The target is a DUF1120 domain-containing protein from Pseudomonas: MFKSKALLTMLTLASASSVFAAATADLRITGTVTPAACTPVFANGGVLDFGNIAAGSLKSTDYTSLPPREITYTITCNAPIAIATTWVDNRADSVGPDFVPNHDFGLGKQGAANIGAYTMAHIGSQTSADGSTVDLIIANTGSSVWANNSSGNMQVMRNTMVSYAPTGTLIPGAYTTYSGALTVPVVLNPMNTLDVTTQIDLDGLATMEVVYP

The starting design is a 69-residue minibinder: SELARKVKAALAKKGTSLMSGKGEVLRRLAKSDKPVMTMAKNEKGEFLWVKIRRVGDKIEVHVKSDDDD

Predicted starting complex, target first:
Amino acid sequence: MFKSKALLTMLTLASASSVFAAATADLRITGTVTPAACTPVFANGGVLDFGNIAAGSLKSTDYTSLPPREITYTITCNAPIAIATTWVDNRADSVGPDFVPNHDFGLGKQGAANIGAYTMAHIGSQTSADGSTVDLIIANTGSSVWANNSSGNMQVMRNTMVSYAPTGTLIPGAYTTYSGALTVPVVLNPMNTLDVTTQIDLDGLATMEVVYP
Amino acid sequence: SELARKVKAALAKKGTSLMSGKGEVLRRLAKSDKPVMTMAKNEKGEFLWVKIRRVGDKIEVHVKSDDDD
Repeated sequence: MFKSKALLTMLTLASASSVFAAATADLRITGTVTPAACTPVFANGGVLDFGNIAAGSLKSTDYTSLPPREITYTITCNAPIAIATTWVDNRADSVGPDFVPNHDFGLGKQGAANIGAYTMAHIGSQTSADGSTVDLIIANTGSSVWANNSSGNMQVMRNTMVSYAPTGTLIPGAYTTYSGALTVPVVLNPMNTLDVTTQIDLDGLATMEVVYP
Repeated sequence: SELARKVKAALAKKGTSLMSGKGEVLRRLAKSDKPVMTMAKNEKGEFLWVKIRRVGDKIEVHVKSDDDD
């Protein structure tokens, strides 16, 4: 070391190597940006089965109303996300002329004969988000103007969307988990329009779509 | 309109009211005497099918849970 002033010069070069004085620590900033996504799931695998319907229970010349059934659903999001739901009727060509196409859905056909129709309504008293009561609100597809009704229930209509608002408001809230129920009233076409000597299978099919308002 | 009042009154006699789609129901009743099947609600909030038709100057309503024939 003290050899001596040259060693001091060498130590100065070693002191350049002595960048050991740099005490450092790394800070890592991580995270993942994930697209917004919500997944709807119906109870019972999305099957609402009215079971066996006795042909003798059908009215000959008028529509026969079945007891309405209910089905529950959940919509689970990857974050608090404002959503709405819309519907497509995959049996719309089987909605007979006495019905209103905007909110009546088809049950399929027996040959050329329409089997019947149904409607759906969201049940406000069975609707919640993140464990809290919410209000059902409705808008035309593509609109930002929401409304409610005095019953708190909301009929499913084509070209509309139904959303979930904080109680007493008309603006979609953002929630992680949505729970709801639909009532599904069914009518069957008059027996004299159908071939009841063969099996008739109700063949309704509708799709609930999650949209981001 | 007079038709809207008649339809509302006829539904009310059955303890029912329309939920939505009133405009389309009224347009069809104005243009034709053919029946219209639609959804109504009773005082308990239960959803019911109704058949509505115009017969002369009156509106007839049949609730599909009633006995008929």

The binder sets two strands, a helix and nearby loops against the target. The site includes the target's strand residues Y118, T119, A121, T183 and V187, along with P185 and loops carrying D62, Y63, P97 to V100, Q155 and M157. Every structure and binding outcome here is computed, and nothing has been measured. Each variant makes substitutions in the template, meaning the best binder so far, and is compared with it.

Suppose someone swaps in W49F. Is that an upgrade for binding?

Prediction: Yes, an upgrade, and it becomes the template. On the binder's second strand, W49 lies against target F99, Y118, T119, P185 and V187. Phenylalanine keeps these contacts and adds target V186, while giving up D104 and a hydrogen bond to the P185 backbone. Binder M39 also reaches target M120 and A121. The smaller ring may let the surfaces settle closer.

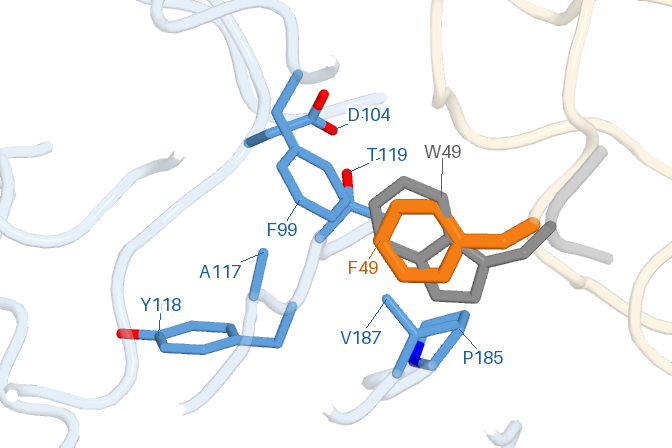
W49F among target F99, Y118, T119, P185 and V187, with the old side chain gray, the new one orange and target residues blue. Only one of the repeated predictions is pictured each time, with dashes for its possible hydrogen bonds; the description keeps to bonds found in a majority of the models.

Do R28D and M37S together favour or disfavour binding?

Prediction: They strongly disfavour it, and no reliable bound arrangement emerges. In the template, R28 on the binder's second helix hydrogen-bonds to the backbone of target P97 and F99, while M37 on its first strand rests against target Y63, D98, F99 and V187. Aspartate cannot donate those bonds, and serine offers little nonpolar surface. Either change could be responsible.

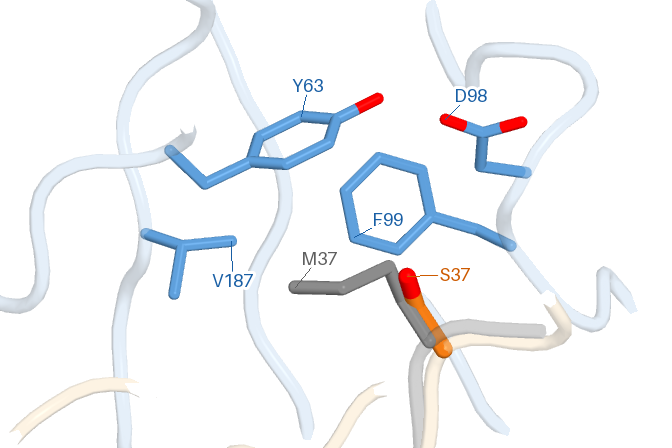
M37S, laid onto the template's pose, beside target Y63, D98, F99 and V187.

How does the G21S variant stack up against the template?

Prediction: Behind it. This binder loop position only grazes target H103 and M157, whether glycine or serine. Nearby, binder M19 trades target A121 for Q155. The contacts offer no clear explanation, though the loop may need glycine's backbone freedom.

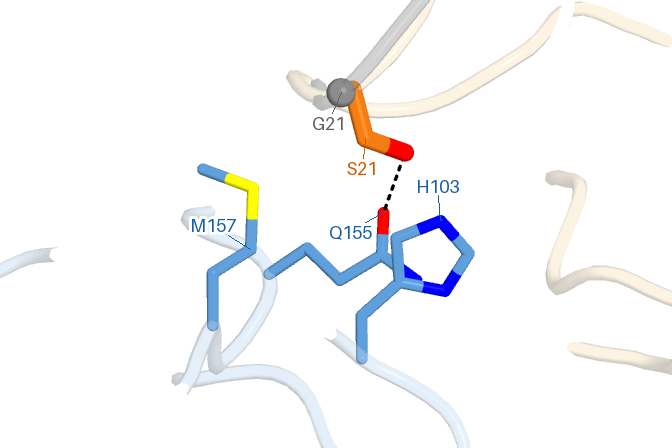
G21S near target H103, Q155 and M157.

Would ordering S20H with R28M give me a better binder?

Prediction: Yes, a better binder, and both substitutions carry forward. In the binder loop, S20 touches target M157, whereas histidine also spreads across I138, M154 and Q155 and hydrogen-bonds to N149. Its ring suits a patch that mixes polar and nonpolar groups. Binder M28 gives up arginine's backbone bonds and leans on target V100, while binder E24 gains a bond to target N102. The credit cannot be divided between the two.

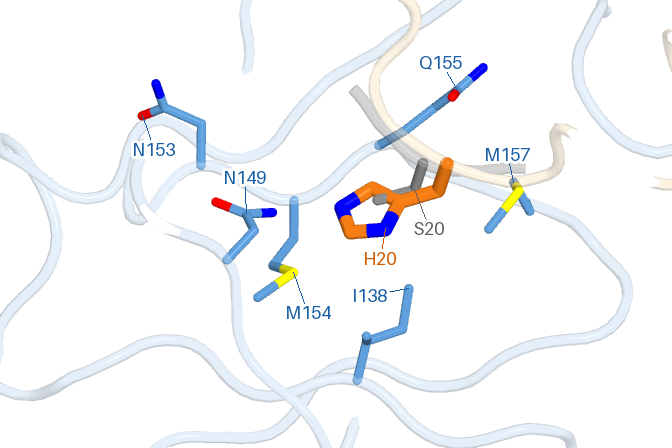
S20H with target I138, N149, M154, Q155 and M157.

Consider V36E. Does it raise, lower or preserve binding?

Prediction: It lowers it sharply, leaving no trustworthy model of the complex. V36, on the binder's first strand, only brushes target D98 and V100, so lost contacts explain little. Glutamate may be repelled by target D98, or may unsettle a strand that valine's branched shape supports.

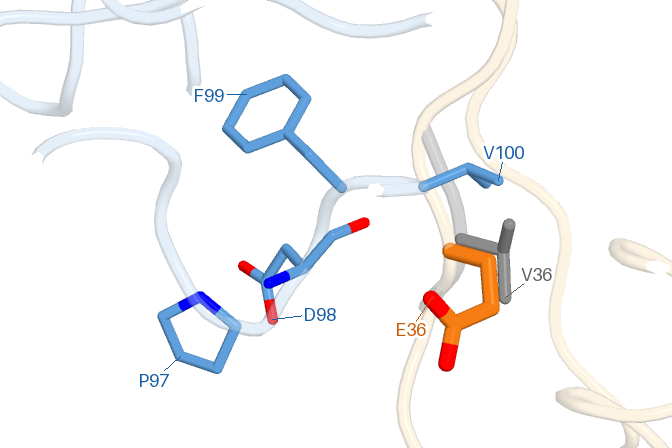
V36E beside target P97, D98, F99 and V100.

Suppose F47E goes in. Is that an upgrade?

Prediction: No, a large downgrade. On the binder's second strand, F47 covers target A121, N153 and T183. Glutamate still touches A121 and T183 and hydrogen-bonds to N153, but binder E24 and T38 lose their bonds to target N102 and H103. Shielding a charge from water on this uncharged patch probably costs more than the new bond repays.

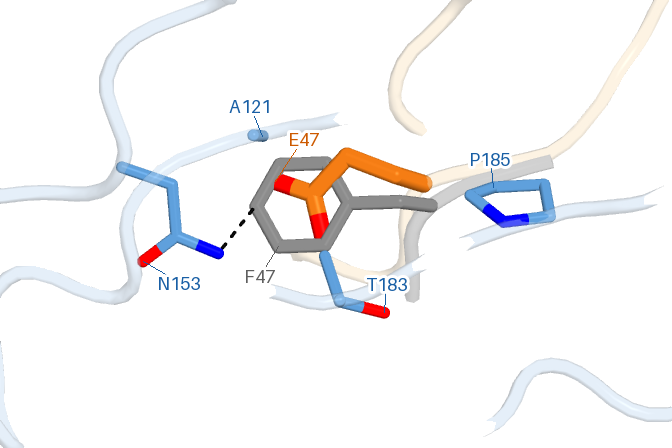
F47E against target A121, N153, T183 and P185.

Does F49L favour or disfavour binding?

Prediction: It heavily disfavours it, and the binder cannot be placed on the target with confidence. Binder F49 fills a largely hydrophobic hollow lined by target F99, A117 to T119 and P185 to V187. Leucine is also nonpolar, but it is smaller and lacks a flat ring, which suggests that shape matters here as well as greasiness.

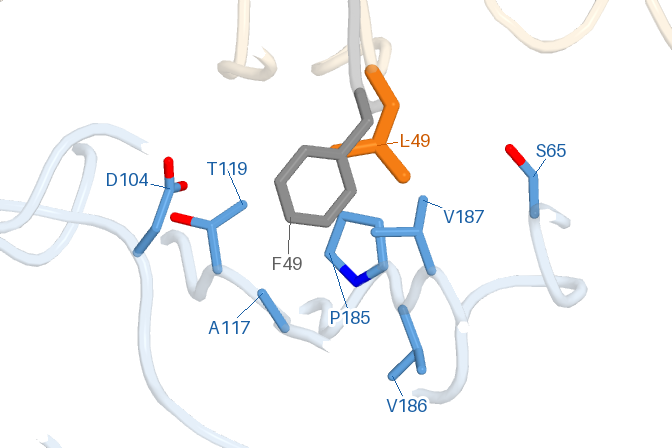
F49L with target A117, T119, P185, V186 and V187.

Where does K64M stand against the template?

Prediction: Ahead of it, making this the new template. In the binder's last loop, K64 forms a salt bridge with target D62 and both touches and hydrogen-bonds to Y63, but it sits near the positive target K59. Methionine keeps only the packing on Y63, and binder K41 newly meets target S151. Relief from like-charge repulsion may outweigh the lost polar contacts.

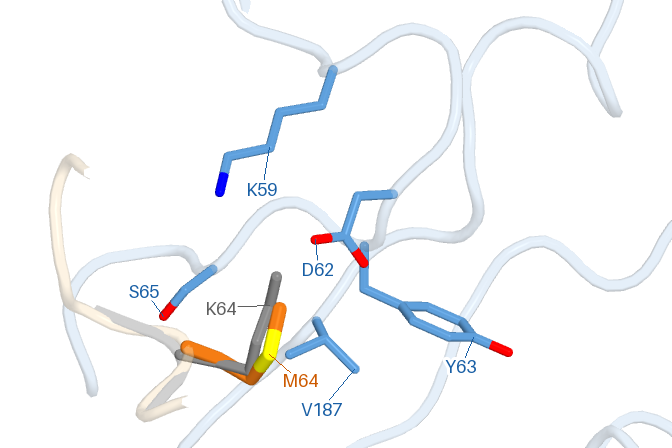
K64M near target K59, D62 and Y63.

Would ordering M39F get me a better binder?

Prediction: No, a much worse one. From the binder's first strand, M39 lies along target T119, M120, A121, Q155 and P185. Phenylalanine loses M120, and binder M19, H20 and E24 lose contacts with target M154, I138 and N102, respectively. A rigid ring seems to fit poorly where a flexible chain follows the surface, disturbing its neighbours.

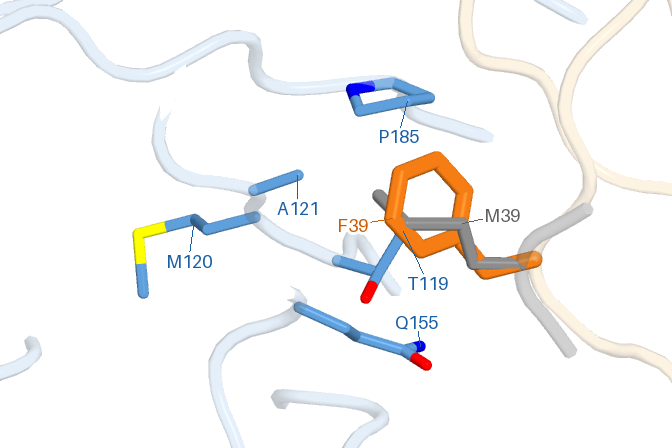
M39F over target T119, M120, A121, Q155 and P185.

Consider M19L with F47P. Does the pair raise, lower or preserve binding?

Prediction: It raises it, and both substitutions join the template. In the binder loop, M19 touches target N153 and M154, whereas leucine touches N153 and Q155. Binder P47 keeps the ring's contacts with target A121 and T183 but releases N153, which now hydrogen-bonds to the backbone of binder G45. Compact nonpolar side chains may suit this edge, though neither substitution is tested alone.

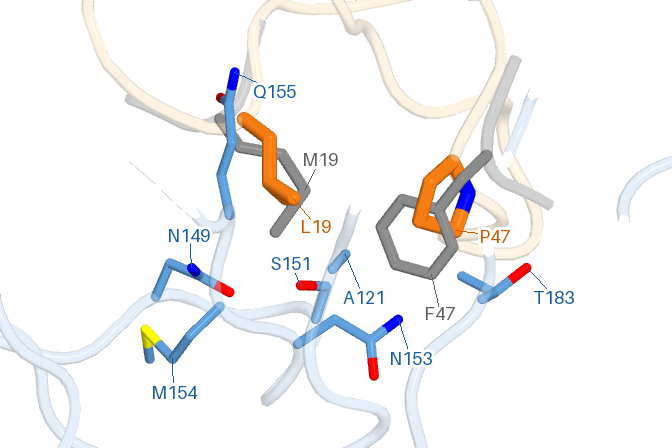
M19L and F47P around target A121, N153, M154, Q155 and T183.

Suppose someone combines M39T and S65H. Is that an upgrade?

Prediction: No, a steep downgrade. Binder T39 hydrogen-bonds to target T119 and Q155 but loses methionine's packing on M120, A121 and Q155. Binder F49 also loses target A117. Loop position 65 of the binder hardly meets the target with either side chain. The shortened reach at 39 is the likelier cause, although the pair leaves that unproven.

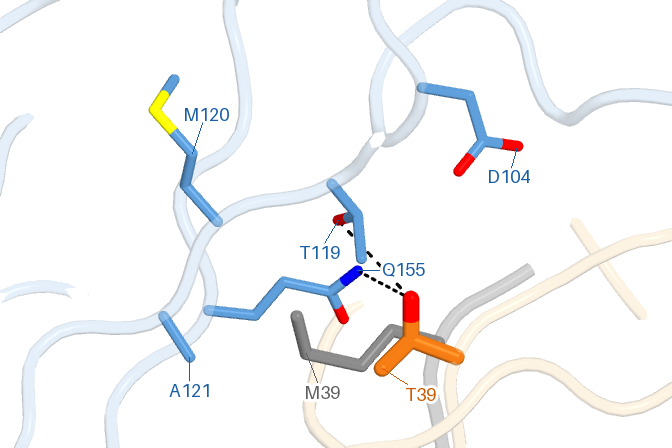
M39T beside target T119, M120, A121 and Q155.

Does L48I favour or disfavour binding?

Prediction: It does neither, and the template keeps leucine. On the binder's second strand, either residue just skims target P185. Binder M28 picks up target F99 without evident benefit. A swap between similar hydrophobic side chains appears to matter little at such a peripheral position.

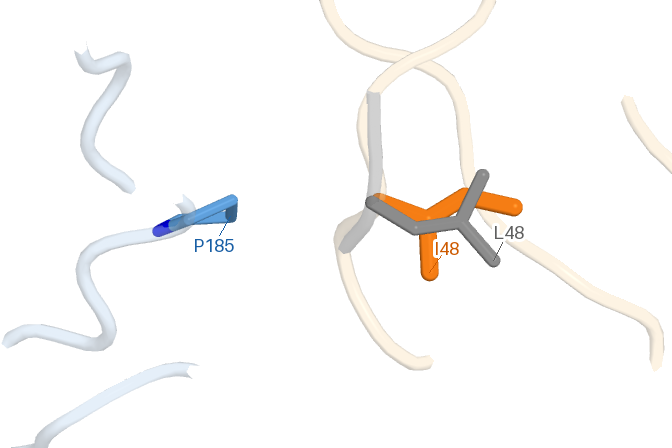
L48I next to target P185.

How does the P47A variant stack up against the template?

Prediction: Roughly level, so proline stays. Binder P47 rests on target A121 and T183, while alanine makes only glancing contact with P68, T183 and P185. The bond from binder G45 to target N153 disappears too. These contacts seem dispensable, which suggests that glutamate's trouble at 47 comes from its charge rather than from the missing ring.

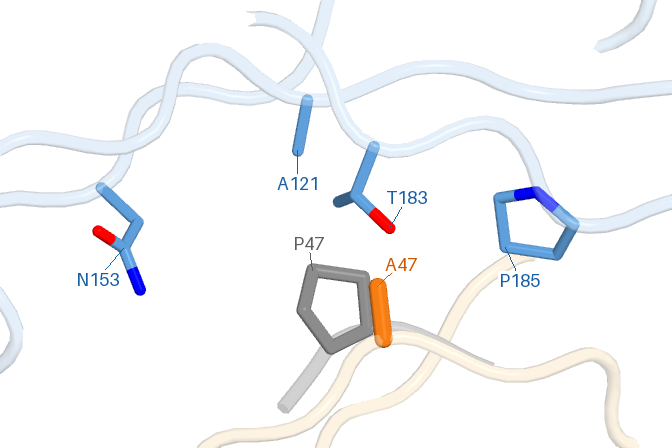
P47A with target A121, N153, T183 and P185.

Would ordering F49W on this template give me a better binder?

Prediction: No, a worse one. Tryptophan keeps phenylalanine's partners and regains target D104 and the hydrogen bond to the P185 backbone. However, binder T38 loses its bond to target H103, and binder P47 loses target A121. As in the first comparison, the larger ring appears to gain local contacts at the expense of the surrounding fit.

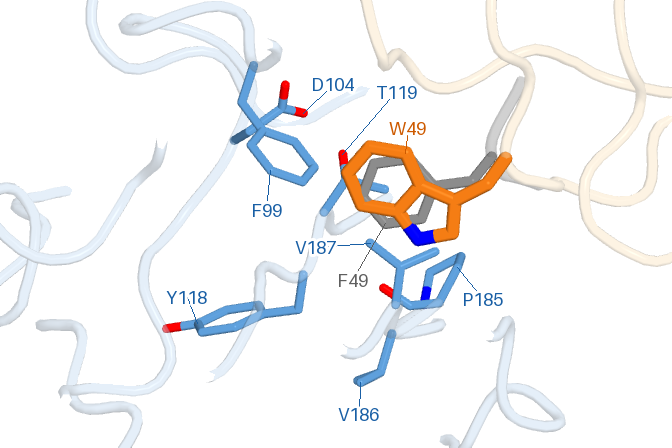
F49W among target F99, D104, Y118, T119 and P185 to V187.

Consider M37I. Does it raise, lower or preserve binding?

Prediction: It lowers it. Isoleucine retains the binder strand's backbone hydrogen bond with target D98 and still touches Y63, D98 and F99, but it falls short of V187. Binder M64 meets target V187 instead, evidently without making up the difference. Methionine's longer, unbranched chain probably fills this space better.

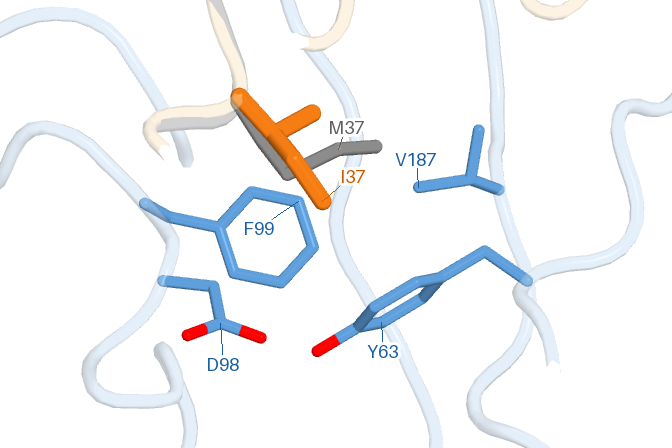
M37I against target Y63, D98, F99 and V187.

Suppose someone swaps in E24K. Is that an upgrade?

Prediction: No, a major downgrade. From the binder's second helix, E24 hydrogen-bonds to target N102, H103 and N159. Lysine still touches target V100 and N102 but makes none of those bonds, and binder H20 and T38 also lose bonds to target Q155 and H103. This polar cluster seems to need an acceptor, and lysine's side chain can only donate.

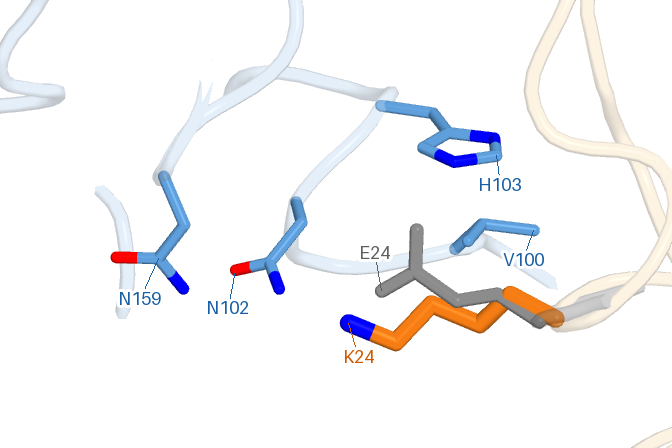
E24K near target V100, N102, H103 and N159.

Do H20L and M37R together favour or disfavour binding?

Prediction: They strongly disfavour it. Binder L20 keeps target M157 and a backbone bond to Q155, but loses histidine's bond to N149 and its packing on I138, M154 and Q155. Binder R37 forms salt bridges with target D62 and D98, yet gives up V187, and binder K51 loses its own bridge to target D62. The new charge pairs apparently fail to offset these losses, though the blame cannot be pinned on either substitution.

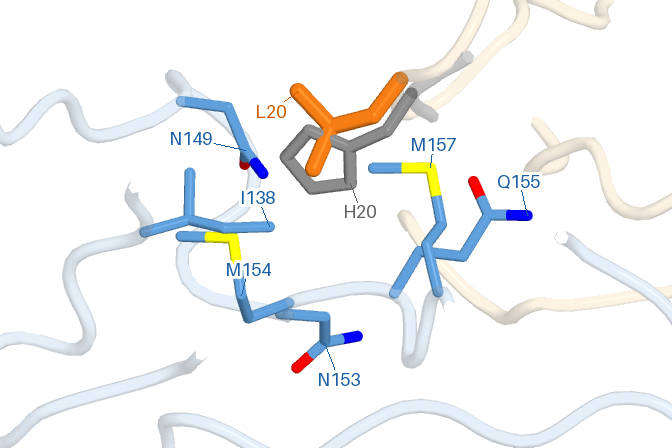
H20L with target I138, N149, M154, Q155 and M157.

The best design overall carries M19L, S20H, R28M, F47P, W49F and K64M. It is predicted to bind far better than the starting design, with a confidently modelled interface.

Its sequence is: SELARKVKAALAKKGTSLLHGKGEVLRMLAKSDKPVMTMAKNEKGEPLFVKIRRVGDKIEVHVMSDDDD

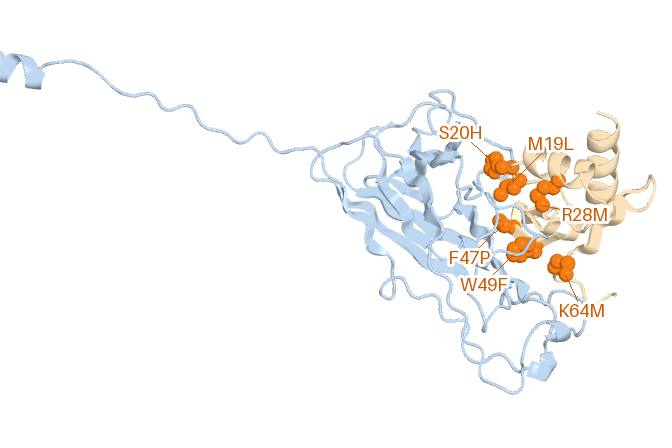
The final complex, with the target pale blue, the binder pale orange and side chains that differ from the start shown as orange spheres.

What does this target want from a binder?

The predictions favour a closely fitted nonpolar centre. Phenylalanine at binder position 49 suits the hollow around target F99, Y118 and V187 better than tryptophan and far better than leucine. Flexible methionines are favoured beside it, with 37 reaching target Y63, F99 and V187 and 39 lying along target T119 to A121.

Around that centre, the predictions favour glutamate at binder position 24 to hydrogen-bond with target N102, H103 and N159, glycine at 21, and methionine rather than lysine at 64, near target K59. Histidine at 20 spans the patch by target N149 and Q155, but its predicted benefit is shared with M28, just as that of L19 is shared with P47. Binder position 47 accepts proline or alanine, and 48 accepts leucine or isoleucine.

The models argue against glutamate at binder positions 36 and 47, lysine at 24, phenylalanine at 39 and isoleucine at 37. They also caution against trading nonpolar fit for a new hydrogen bond or salt bridge, especially when neighbouring contacts loosen as a result.